Designing a minibinder for the strand and helix of an ACT domain

An exposed beta strand offers a binder a row of backbone hydrogen bonds, but water can satisfy those too, so side chains have to make the pairing worthwhile. On this ACT domain-containing protein from Phenylobacterium, the strand carries valines and a tryptophan and lies beside a helix crowded with both positive and negative charges. A binder has to accommodate the two surfaces at once.

The target sequence: MAESAPSPRRTFLLETAPEADALLRVLAPFAALGARILALEAREAQGRTSIRIEAEGVGGEAGDHLAERLRRLPFVMQVGVVWRLEAAT

The starting design, an 84-residue minibinder: MTLTGKLILKKKLTKKQELKIYKQMDEVFEDLFEIFEENIEDTDDEEELFKSLKKAFKSALKAVLKSNGIPFNPSDYEFDISLN

Predicted structure:
């Protein structure tokens, strides 16, 4: 199957309870979908862990489904989605 | 130039509701990007175009929520459109 468009980027912004394995458990659904992780940041403050994951290959419906799966993880308190599209100047 | 849209659902909704909202807002963002791309080089006021896109994004979110029977309480959502 030939690729018909550039792989869109999607960024997921998570707030989680402090779990020892939070990052690993969050990454599992990305690996299951074959998403390519472009950037990963995690910061802990005030009893929460904030995780930002920028991924490629998770556009459209796959990305929407992924956001929902992440939201259902028991330690995940919030899931945000960031869409980015680059235009010609 | 990069158009960035953000949506955070702070309120826990049903699986079906969340999927529909993210899907519909993905489509909204693509529509807004097309408008931005078509108008950015021809506009004399990039800031005004951008402010109109931000307003449209908020209005679309409110419409999507209403169509799904979900009240729009501003504290339940974080949303924005930005230029890079």
């Amino acid at each position: 199957m030939a690729e018909s468009a550039p792989s869109p980027r999607r960024t997921f912004l998570l707030e989680t309870a402090p779990e020892a394995d939070a990052l690993l458990r969050v990454l599992a659904p990305f690996a299951a979908l074959g998403a390519r992780i472009l950037a990963l940041e995690a910061r802990e403050a005030q009893g929460r862990t904030s995780i930002r994951i920028e991924a490629e290959g998770v556009g459209g419906e796959a990305g929407d489904h992924l956001a929902e799966r992440l939201r259902r993880l028991p330690f995940v308190m919030q899931v945000g989605v960031v869409w980015r599209l680059e235009a010609a100047t | 130039m990069t158009l960035t849209g953000k949506l955070i659902l702070k309120k826990k909704l049903t699986k079906k509701q969340e999927l529909k909202i993210y899907k519909q807002m993905d489509e909204v963002f693509e529509d807004l990007f097309e408008i931005f791309e078509e108008n950015i080089e021809d506009t004399d006021d990039e800031e005004e175009l951008f402010k109109s896109l931000k307003k449209a994004f908020k209005s679309a979110l409110k419409a999507v929520l209403k169509s799904n029977g979900i009240p729009f309480n501003p504290s339940d959502y974080e949303f924005d459109i930005s230029l890079n």

The binder's first strand pairs with the target's backbone at V81, W83, L85 and A87, while its first helix lies across target W83 and reaches the helical residues from D64 to R72. Each variant makes one edit to the binder and is compared with the running best. All structures and outcomes here are computed, with nothing measured in the lab.

M1S, at the binder's N-terminus, ranks lower than the starting design. Methionine and serine make the same backbone hydrogen bond with target A87. Elsewhere a few contacts appear, while binder T4 leaves target R84 and binder Y22 loses its hydrogen bond to the backbone of target V79. These scattered shifts offer no clear cause.

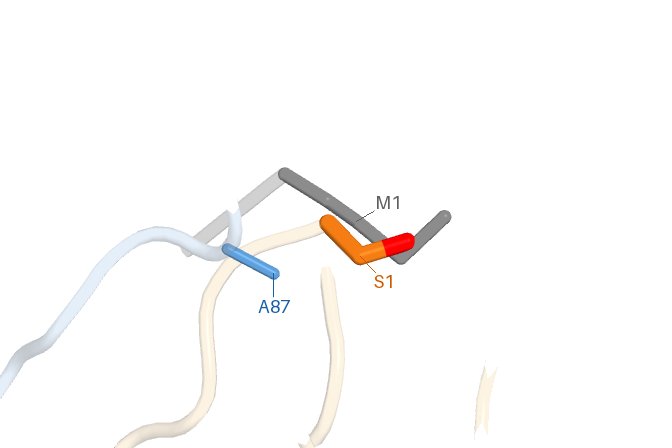
M1S beside target A87, with the old side chain in gray, the new one in orange and the target in blue. Here and below, any dashes link polar atoms that lie close in one sampled model; the text goes by what most predictions agree on, which may be fewer bonds.

G5A, in the binder's first strand, is predicted to destabilize the complex. The backbone hydrogen bond with target W83 survives, but binder D26 stops packing against that tryptophan. The added methyl group may disturb how strand and helix fit around the ring.

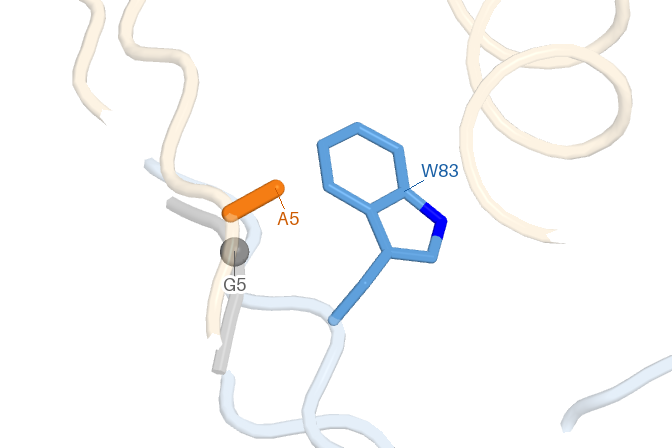
G5A with target W83.

E18T, in the binder's first helix, is predicted to be beneficial and becomes the running best. The glutamate forms salt bridges with target R71 and R72 but also sits near the negative charge of target E68. Threonine gives up both bridges and simply rests against E68. Relief from repulsion plausibly outweighs the loss, since exposed salt bridges are often worth little in water.

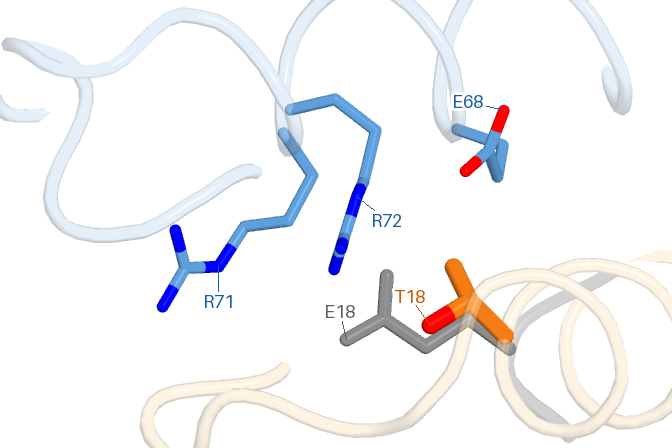
E18T with target E68, R71 and R72.

F29L, further along that helix, is expected to hurt. Phenylalanine spans target W83, R84 and L85, whereas leucine reaches only W83. Both are hydrophobic, so the likely difference is how much of the strand the broad ring covers.

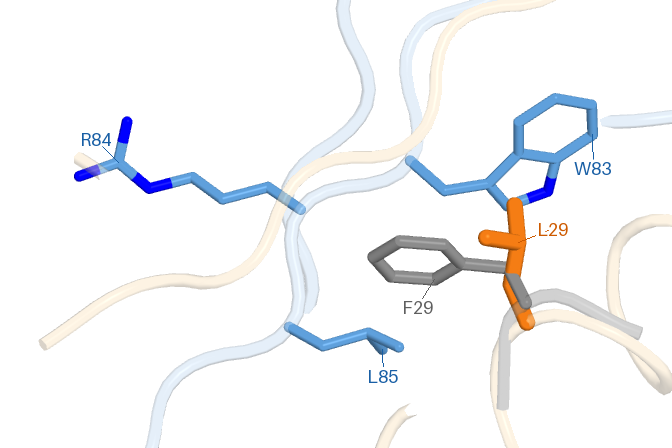
F29L with target W83, R84 and L85.

T2S, near the start of the binder's strand, ranks higher and is carried forward with E18T. Threonine packs against target R84; serine hydrogen-bonds to it and also touches target E86. Shedding the methyl group may let the hydroxyl turn toward the arginine.

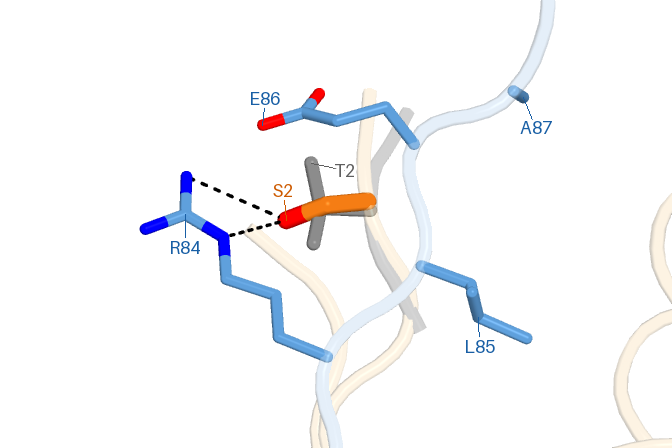
T2S with target R84, L85, E86 and A87.

K10R, in the loop after the binder's strand, is predicted to be strongly deleterious. Lysine only grazes target M77 and Q78 in the running best, while arginine keeps the charge and adds a hydrogen bond to Q78. That apparent gain leaves the large drop unexplained.

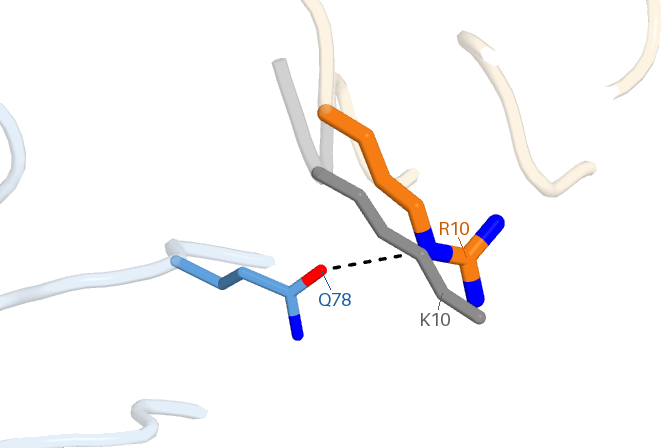
K10R with target Q78.

L7K, within the paired strand, ranks far lower. Leucine makes a backbone hydrogen bond with target V81 and packs against target W83, but with lysine the complex has no reliably predicted arrangement. A charged group is probably a poor substitute in this hydrophobic spot.

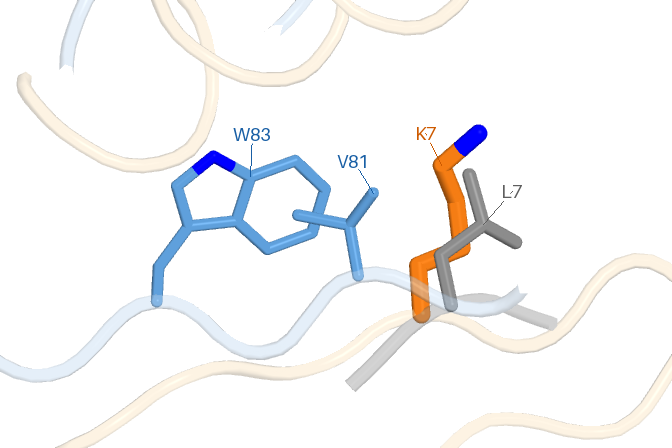
L7K laid onto the earlier design's pose, with target V81 and W83.

L19A, in the binder's first helix, is predicted to destabilize the complex severely. In the running best, leucine lies against target H65 and E68; with alanine, the binder's placement becomes uncertain. Even polar residues have carbon-rich surfaces to pack on, and alanine is presumably too short to reach them.

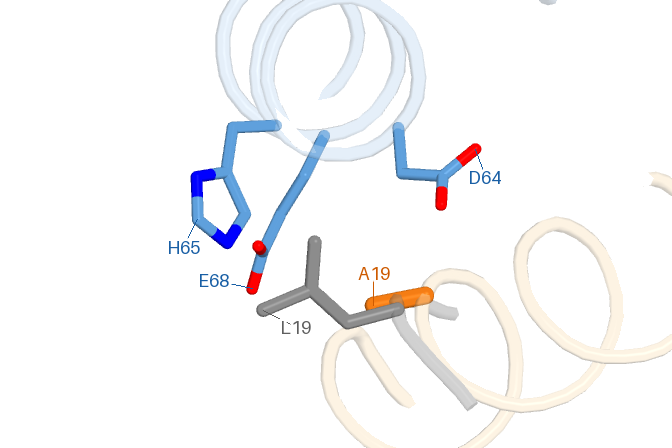
L19A with target D64, H65 and E68.

D26E, on the same helix, is expected to help and joins the running best. Both acids form a salt bridge with target R10, pack against target W83 and sit near the like charge of target D64. Glutamate loses aspartate's hydrogen bond to W83, but binder T4, I8 and K12 gain packing on target R84, L13 and R72, respectively. The extra methylene may preserve the salt bridge while letting the rest of the binder settle more closely.

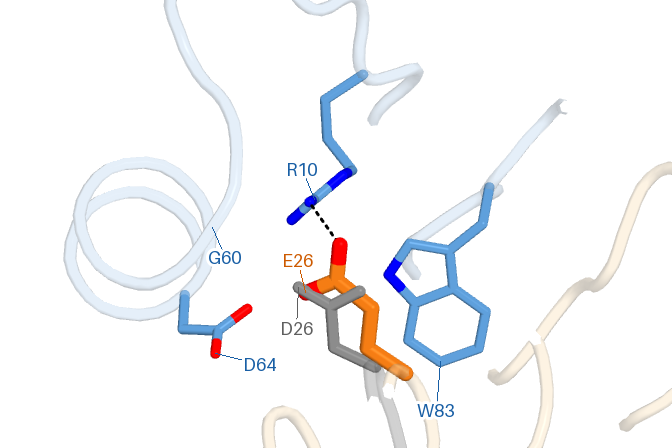
D26E with target R10, G60, D64 and W83.

K6R, back on the binder's strand, ranks lower. Lysine packs against target L13 and V82, and arginine retains only V82. Binder I8 also loses target L13, and binder Y22 loses its hydrogen bond to target V79. Lysine's slender hydrocarbon stem seems to suit this nonpolar patch better than a side chain with a broad guanidinium tip.

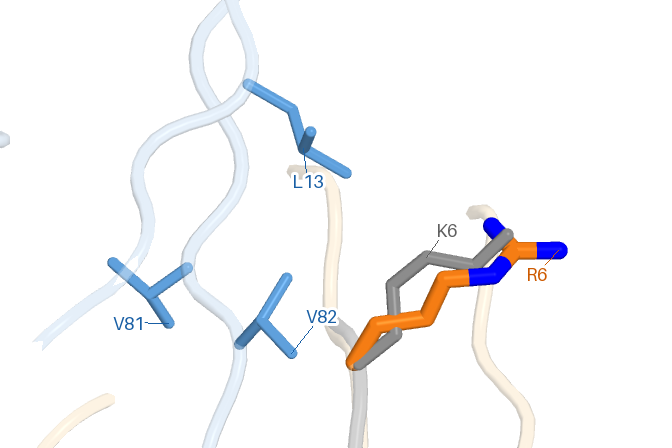
K6R with target L13, V81 and V82.

K23N, in the binder's first helix, is predicted to be deleterious. Lysine brushes target E61 and D64, and asparagine brushes only D64. Such faint contacts explain little, though losing a positive charge near two acids could matter.

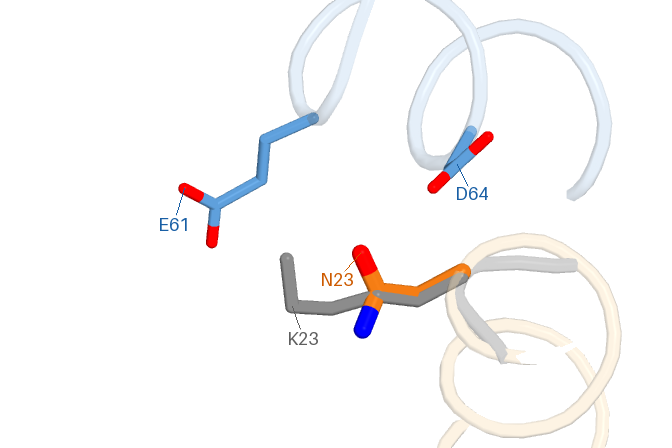
K23N with target E61 and D64.

K23R, at the same position, is predicted to be neutral, so lysine stays. Arginine gains a salt bridge with target D64 and packs on target G60, but it also approaches the positive charge of target R10. These effects may cancel. Together, the two variants suggest that a long, positive side chain suits this position.

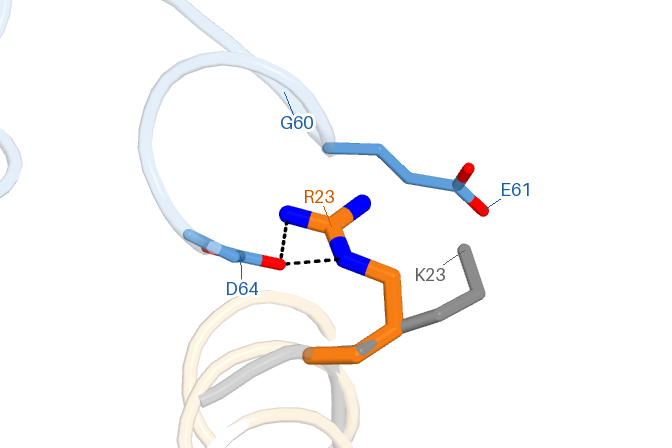
K23R with target G60, E61 and D64.

L9G, at the end of the binder's strand, is expected to hurt badly. In the running best, leucine makes a backbone hydrogen bond with target V79, whereas the glycine variant yields no dependable model of the complex. Glycine could make the same bond in principle, so its flexibility or the missing side chain probably undermines the strand itself.

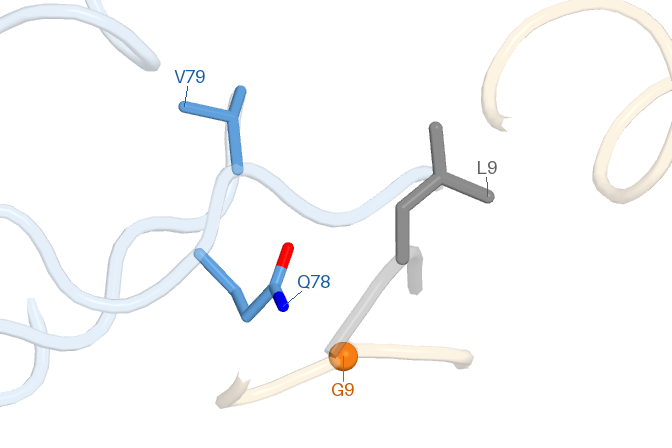
L9G with target Q78 and V79.

E30D, in the binder's first helix, ranks about the same and is not kept. Either acid makes only glancing contact with target L85, which fits a peripheral position where one methylene makes little difference.

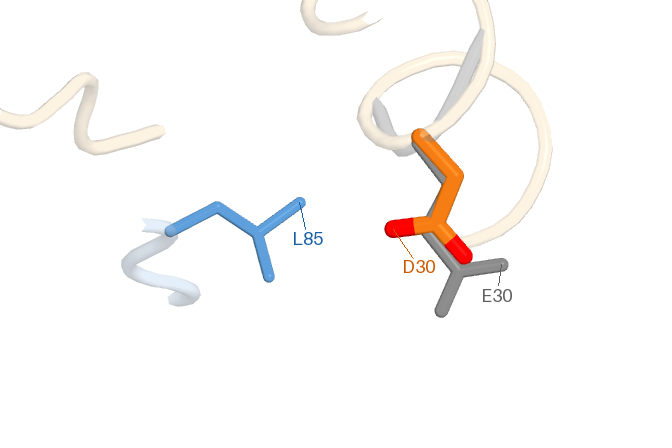
E30D with target L85.

L7G, another edit within the paired strand, is predicted to destabilize the complex greatly. The binder adopts a different pose, and position 7 exchanges its contacts with target V81 and W83 for a faint touch on target L85. Glycine brings no charge, so taken with L7K, this suggests that leucine's hydrophobic bulk helps hold the strand in place.

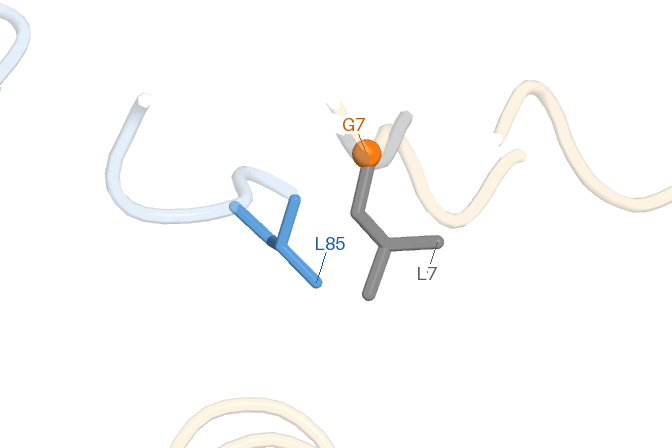
L7G with target L85, showing the old binder laid onto the new pose.

E26Q, in the binder's first helix, ranks lower. Glutamine still packs against target W83 and removes the repulsion with target D64, but the salt bridge with target R10 becomes an ordinary hydrogen bond. Binder I8 loses its packing on target L13, and binder Y22 its bond to target V79. With aspartate and glutamine both behind glutamate, length and charge each appear to count. Unlike at position 18, the salt bridge seems worth the neighboring acid.

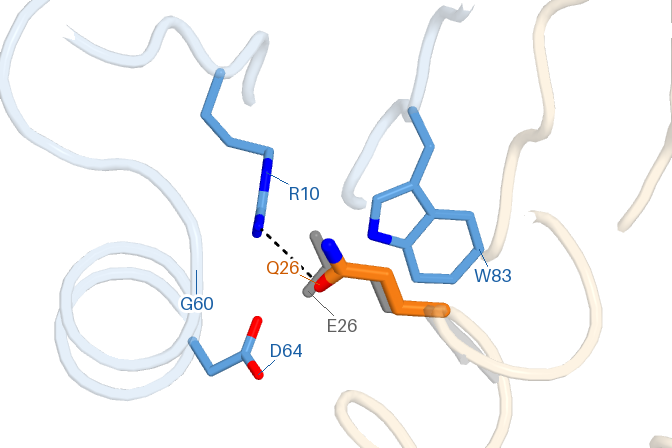
E26Q with target R10, G60, D64 and W83.

L13Y, in the loop before the binder's first helix, is predicted to be neutral, and leucine stays. The leucine's backbone hydrogen-bonds to target R72, while tyrosine makes no consistent contact with the target. That bond appears to be dispensable.

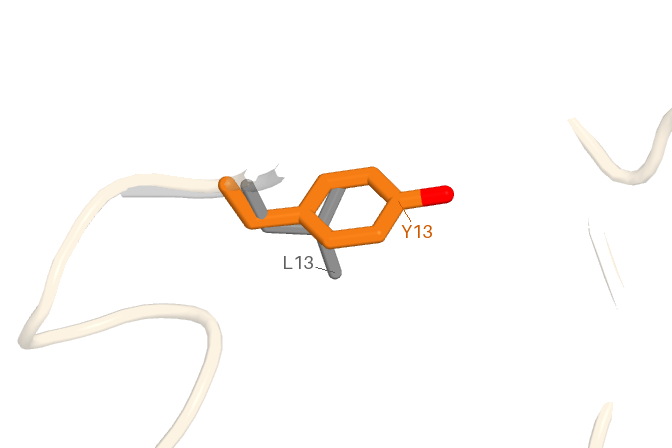
Close-up of L13Y in the binder.

The overall best design combines T2S, E18T and D26E. It ranks far higher than the start, and its interface is predicted with confidence.

Its sequence: MSLTGKLILKKKLTKKQTLKIYKQMEEVFEDLFEIFEENIEDTDDEEELFKSLKKAFKSALKAVLKSNGIPFNPSDYEFDISLN

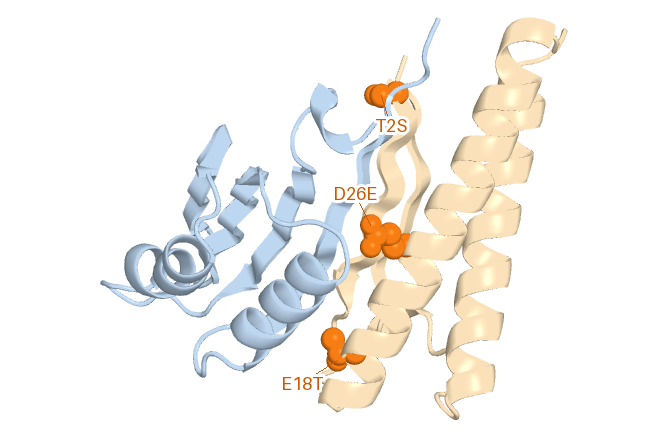
The final complex, with the target in pale blue, the binder in pale orange and the side chains that differ from the start as orange spheres.

For this target, the predictions favor a continuous paired strand, with binder positions 1, 3, 5, 7 and 9 hydrogen-bonded to the backbone of target A87, L85, W83, V81 and V79. They prefer leucine at 7 and 9, glycine at 5, methionine over serine at 1, a small hydroxyl at 2 for target R84, and lysine at 6 across target L13 and V82.

From the binder's helix, they favor substantial nonpolar surface, with L19 against the target's helix and F29 spanning target W83 to L85. Binder Y22, M25 and F33 add to the modelled packing, though no variant tests them. Charge is best chosen site by site: neutral threonine at 18 beside target E68, lysine or arginine at 23 near target D64, and glutamate at 26 for target R10. Binder positions 13 and 30 tolerate the substitutions tried.

The predictions argue against shrinking the binder's hydrophobic anchors, putting lysine or glycine at 7 or glycine at 9, removing the charge at 23 or 26, and swapping lysine for arginine at 6 or 10. They favor a close fit around target W83 and along the paired strand, and an extra hydrogen bond or salt bridge does not by itself raise a design's rank.